Sequence swaps in a minibinder against a DUF2147 domain-containing protein

The target is a DUF2147 domain-containing protein from Bacteroidota.

Target sequence: MIGSKKLFLLLCILFCSTWTNAQTSITGIWNTGKENSIVEIYEDNGELFGKIISSDRAEVVGKINLRNLENKGDHWEGELFVFKRRSWYDVSIHEENDTLYLVISVGFFEKEVQWPRG

Starting binder, a 77-residue minibinder and the initial baseline: DEAIHRRYAEIAREYELAVVKDIFPDDDPNSVTRPRSFTEEQKRAAIYFFIAAVQAGIEEDRAFALFLDFVRATARQ

All structures and outcomes here come from computed predictions, not from measurements of binding.

Trial 1 makes the swap R36F, which pushes predicted binding downward. In a binder loop, R36 lies against target S105, F108, F109 and E110 and hydrogen-bonds to the backbones of G107 and F108. The phenylalanine holds no stable contact, suggesting that a rigid ring fits this site poorly.

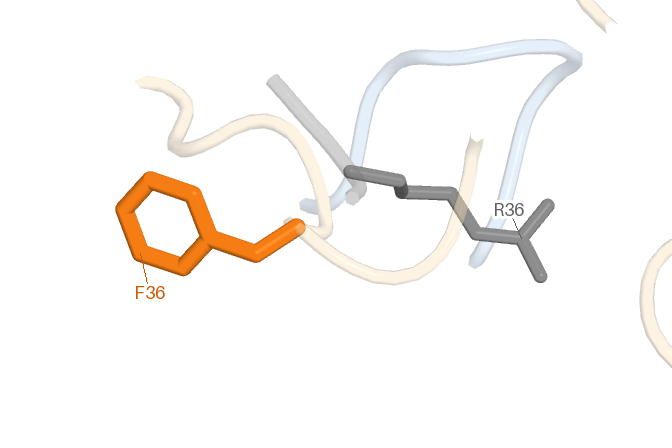
R36F, with the old binder laid onto the new pose and no target residue near enough to draw; close-ups show old side chains in gray, new ones in orange and target residues in blue. Throughout, dashed lines are the polar contacts of just the one model drawn; only those that persist from model to model count as bonds in the text.

Trial 2 combines E16F and F38L, which according to the structural model decrease binding. In the binder's first helix, E16 touches target V106 through F109 and hydrogen-bonds to the F108 backbone. F16 cannot make that bond and loses F108, while the binder's loop residue L38 still touches F108 as F38 did. The missing bond is a plausible cause, but the two swaps are not separated.

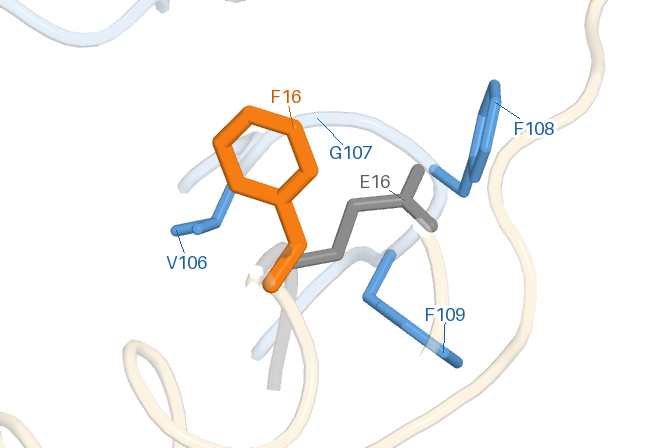
E16F beside target V106, G107, F108 and F109.

Trial 3 concerns I23K. It is predicted to hurt binding severely. I23, in the first helix, rests on target V82 and I104 and makes a backbone hydrogen bond to target K34. Lysine retains only V82, and binder D22 loses its salt bridge to target R85. A charged side chain probably suits this hydrophobic patch poorly.

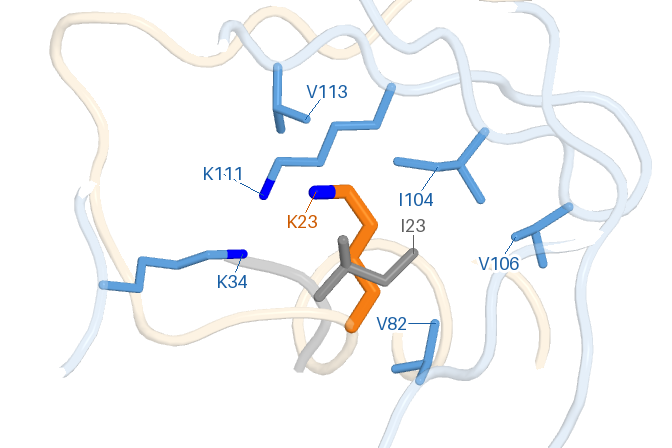
I23K with target K34, V82, I104, V106, K111 and V113.

In trial 4, R36L, placed in the baseline, shifts predicted binding unfavorably. Leucine preserves the backbone bond to target F108 and the packing on F108 through E110, but gives up S105 and the bond to G107. Hydrophobic bulk appears to be a poor substitute for arginine here.

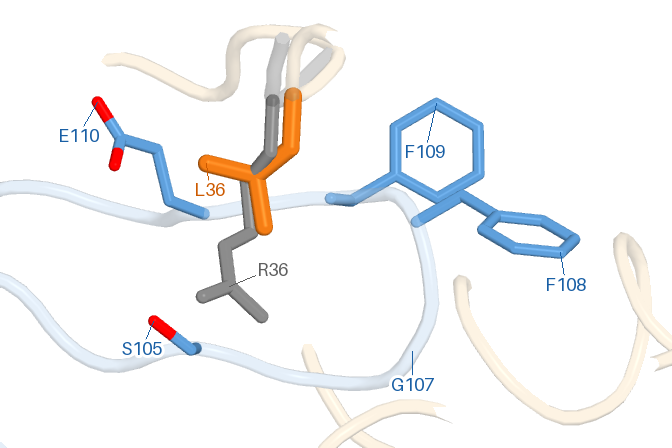
R36L with target S105, G107, F108, F109 and E110.

In trial 5, the E16Y variant is predicted to bind far less tightly than the baseline. Tyrosine keeps target V106 and F109 but loses G107, F108 and the hydrogen bond. Nearby, binder R13 loses target F109 and binder V20 loses target V106, as though the ring disturbs the seating of the first helix.

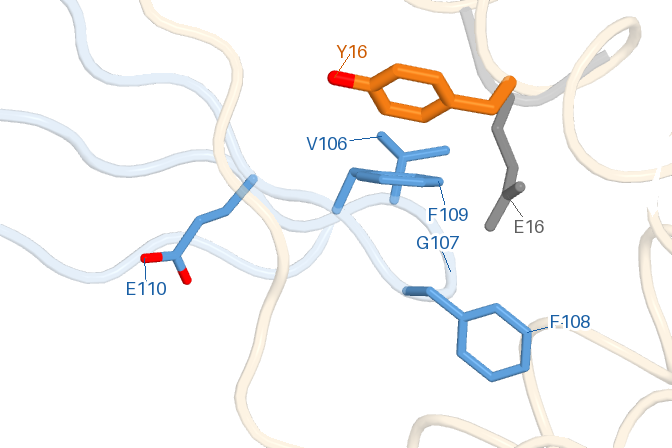
E16Y with target V106 through E110.

Trial 6 introduces L68A, and predicted binding falls sharply. L68 extends from the binder's third helix to target V106, which alanine no longer reaches. One lost contact hardly explains so large a drop, and the leucine may also support the binder's own packing.

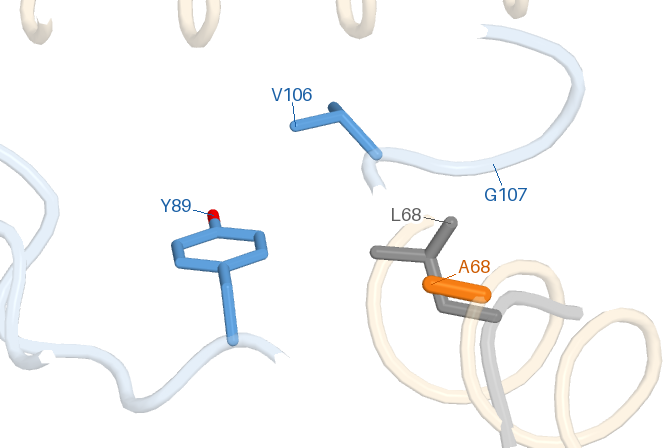
L68A near target Y89, V106 and G107.

Trial 7 pairs E16Q with K43N, and the model indicates a large decrease in binding. In the baseline, binder E16 bonds to the target F108 backbone, and K43 in the second helix lies against the same residue. The variant cannot be placed with confidence, so its contacts are unknown and neither swap can be singled out.

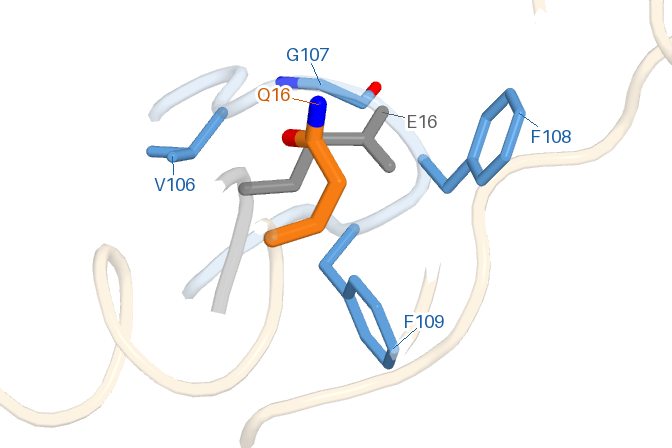
E16Q beside target V106 through F109.

Trial 8 turns to V71E. The swap is predicted to harm binding greatly. V71, in the third helix, touches target G107 and F108, and glutamate touches both as well, so the contacts alone do not explain the result. A likely cost is burying a carboxylate beside an aromatic ring.

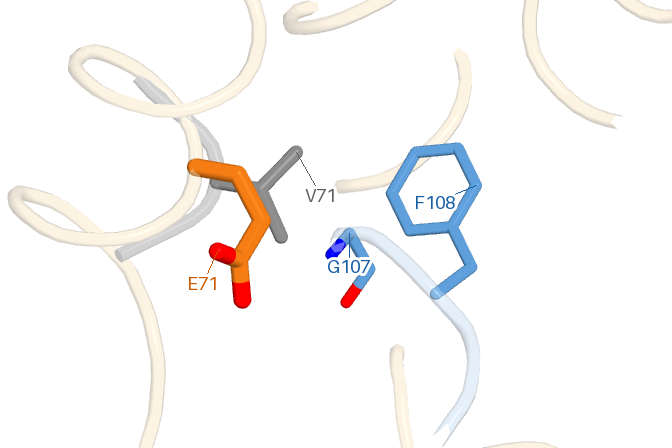
V71E against target G107 and F108.

In trial 9, introducing F67I and V71I into the baseline shifts computed binding very unfavorably. Both sit in the third helix and initially touch target F108. I71 keeps the valine's contacts, but I67 has no lasting contact, and binder L68 loses target V106. Both replacements are hydrophobic, so shape probably matters around F108, though either could be responsible.

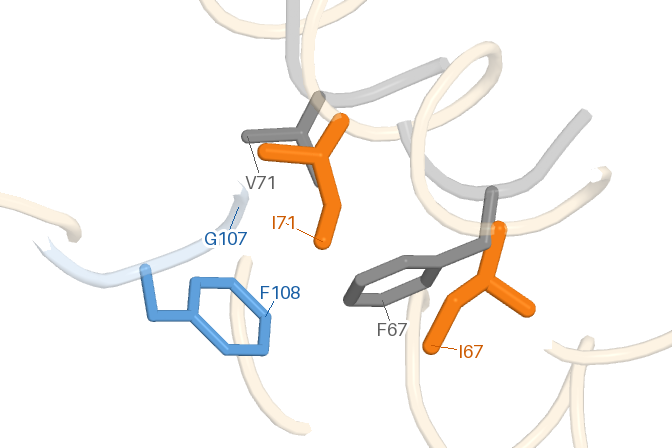
F67I and V71I near target G107 and F108.

In trial 10, the variant carrying E16Q and R34W is expected to bind much less tightly than the baseline. R34, in the binder's strand, pairs with the backbone of target E110 and forms a salt bridge to its side chain. Tryptophan cannot supply that charge, but the model finds no reliable pose, and the effect is entangled with that of E16Q.

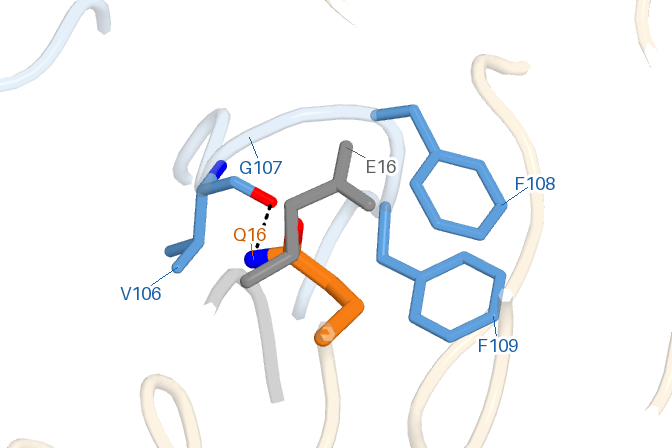
E16Q with target V106, G107, F108 and F109.

Trial 11 makes V19I and V32T, which together push predicted binding upward. In the first helix, I19 touches target R85, Y89 and V106, just as valine did. In the strand, binder T32 keeps the backbone pairing with target E112, while binder A18 gains a backbone hydrogen bond to target R85. Isoleucine may fill its site better, and threonine is a polar residue well suited to strands, but neither can be credited alone. Both swaps enter the baseline.

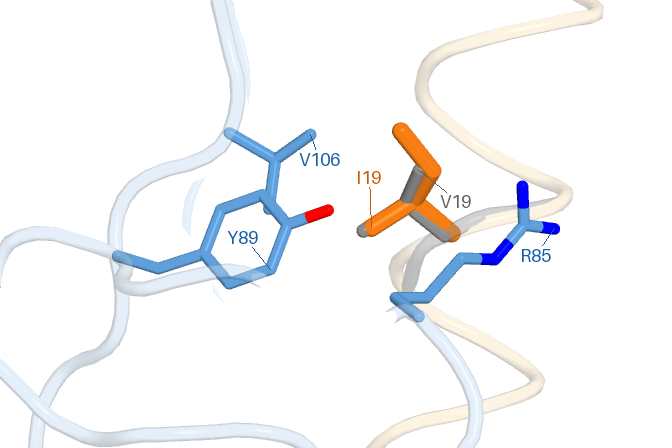
V19I against target R85, Y89 and V106.

Trial 12 tests R36G, which according to the model leaves binding about the same. Of the arginine's contacts, glycine keeps only the backbone bond to target F108. The side chain thus seems dispensable in this baseline, and phenylalanine and leucine may have suffered more from poor fit than from the missing arginine. R36 is retained.

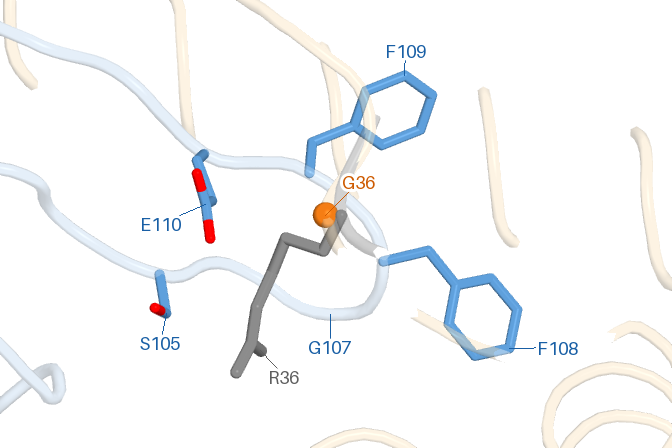
R36G with target S105 and G107 through E110.

Trial 13 returns to E16Y, now alongside I19 and T32. It is predicted to hurt binding. Tyrosine again loses target G107, F108 and the hydrogen bond, while binder L17 loses target F109 and binder V20 loses V106 and a backbone bond to target K111. The ring again seems to unsettle its helix.

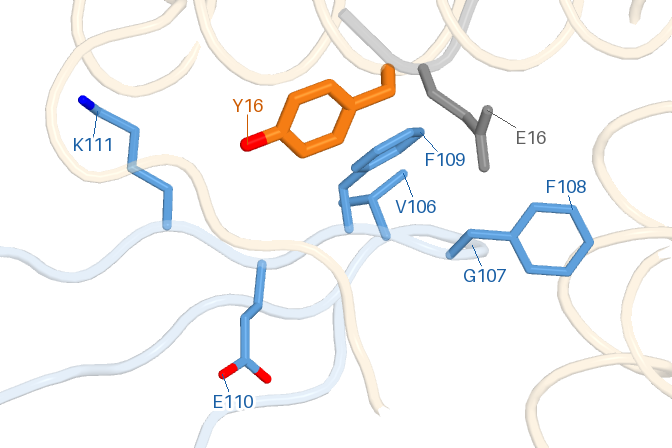
E16Y with target V106 through K111.

In trial 14, F24K, placed in the baseline, shifts predicted binding favorably. F24, in the loop after the first helix, lies against target K111 and V113. Lysine keeps V113 and the backbone bond to K111, and adds a hydrogen bond to the backbone of target T32. Binder S31 and T33 also gain bonds to target K111, although binder V20 loses its bond there and binder L68 loses target V106. Lysine plausibly suits the site because its stem can pack while its amine reaches a backbone carbonyl. K24 is carried forward.

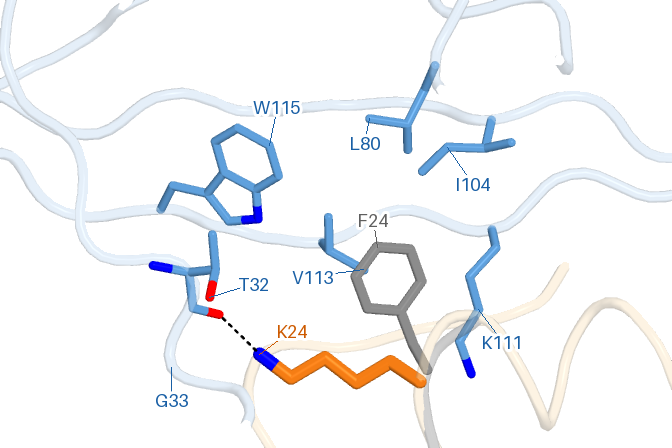
F24K with target T32, G33, L80, I104, K111, V113 and W115.

In trial 15, the R36E variant is predicted to bind less tightly than the baseline. Glutamate keeps the backbone bond and packing at target F108, still touches F109 and E110, and hydrogen-bonds to S105. However, it loses the G107 bond and brings a negative charge close to E110. Since glycine is tolerated, repulsion is the likelier explanation.

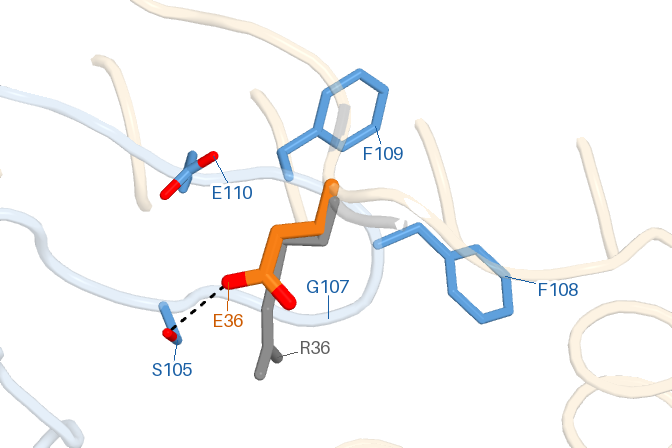
R36E beside target S105, G107, F108, F109 and E110.

Trial 16 makes E16F alone, driving predicted binding steeply downward. No trustworthy pose emerges, so new contacts cannot be assigned. The result agrees with the tyrosine variants in suggesting that an aromatic ring cannot replace the slender side chain that bonds to the target F108 backbone.

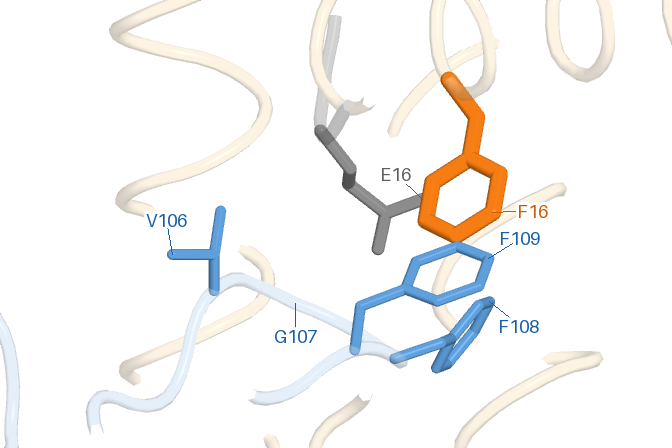
E16F, with the variant laid onto the earlier design's pose, beside target V106 through F109.

Trial 17 makes E16Q alone, and the model shows binding essentially unaffected. Glutamine loses its packing on target F108 but keeps V106, G107, F109 and the hydrogen bond. Shape and hydrogen bonding therefore appear to matter more than charge. This casts suspicion on K43N and R34W in the earlier pairs, although those used a different baseline. E16 stays.

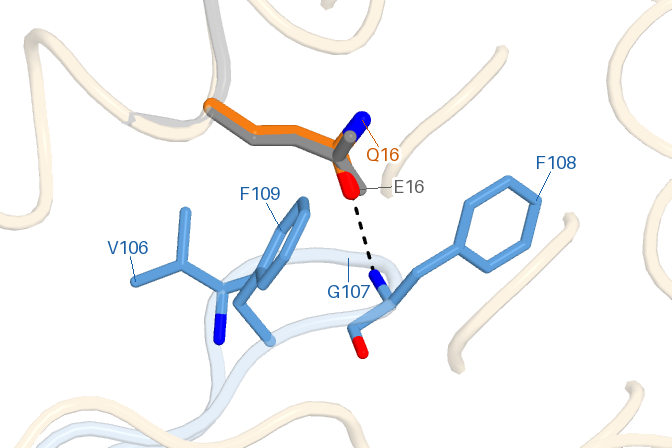
E16Q next to target V106, G107, F108 and F109.

Trial 18 concerns I19E with S31D. The pair is predicted to damage binding heavily. In the baseline, binder I19 rests on target R85, Y89 and V106, and S31 in the binder's strand hydrogen-bonds to target K111. Although both acids would have basic neighbors, no dependable pose results. Losing hydrophobic packing at position 19 may contribute, but the swaps are not isolated.

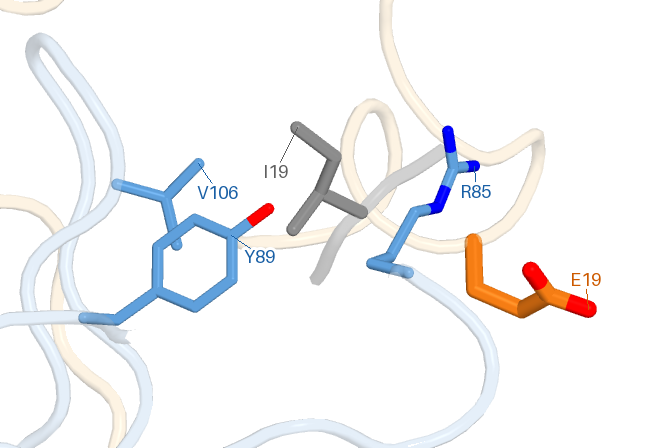
I19E, with the variant laid onto the earlier design's pose, near target R85, Y89 and V106.

In trial 19, adding E16Y and P35N to the baseline shifts computed binding strongly for the worse. P35, in the binder's strand, only grazes target F108 and F109, whereas E16 anchors to the F108 backbone. The variant has no credible pose. E16Y is unfavorable by itself in other baselines, so the part played by P35N is unknown.

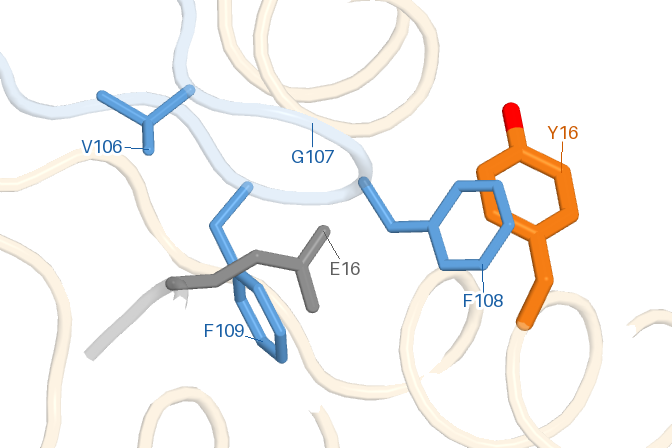
E16Y, with the variant laid onto the earlier design's pose, near target V106 through F109.

The best design overall comes from trial 14 and carries V19I, F24K and V32T. It is predicted to bind better than the start, with a confidently modelled interface.

Final binder: DEAIHRRYAEIAREYELAIVKDIKPDDDPNSTTRPRSFTEEQKRAAIYFFIAAVQAGIEEDRAFALFLDFVRATARQ

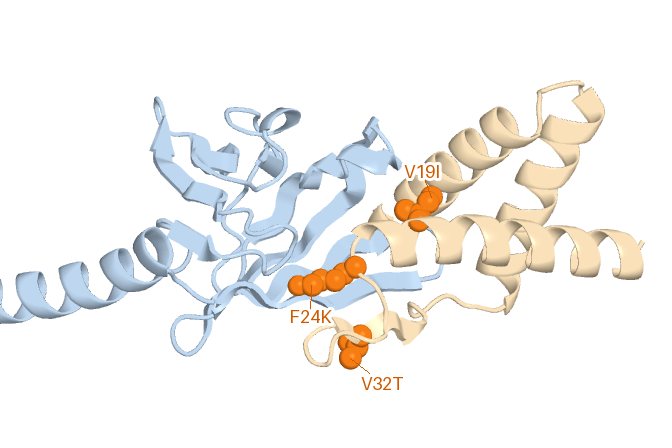
The whole final complex, with the target in pale blue, the binder in pale orange and side chains that differ from the start as orange spheres.

The predictions favor a binder that wraps target V106 through F109, with binder F38, K43, A46, I47, F67 and V71 surrounding F108. They favor glutamate or glutamine at binder position 16 to bond to the F108 backbone, and branched hydrophobic residues at 19, 23, 68 and 71. At position 24, lysine is preferred to phenylalanine. The modelled interface also pairs binder T32 and R34 with the backbones of target E112 and E110, and includes salt bridges from binder D22 to target R85, D26 to K111, R34 to E110, R72 to E79 and D90, and R76 to D90, though their separate contributions are untested. Binder position 36 accepts arginine or glycine.

The predictions disfavor aromatic rings at binder position 16, phenylalanine, leucine or glutamate at 36, lysine at 23, glutamate at 71 and trimming L68 to alanine. Reshaping 67 and 71 together is also unfavorable, even when both remain hydrophobic.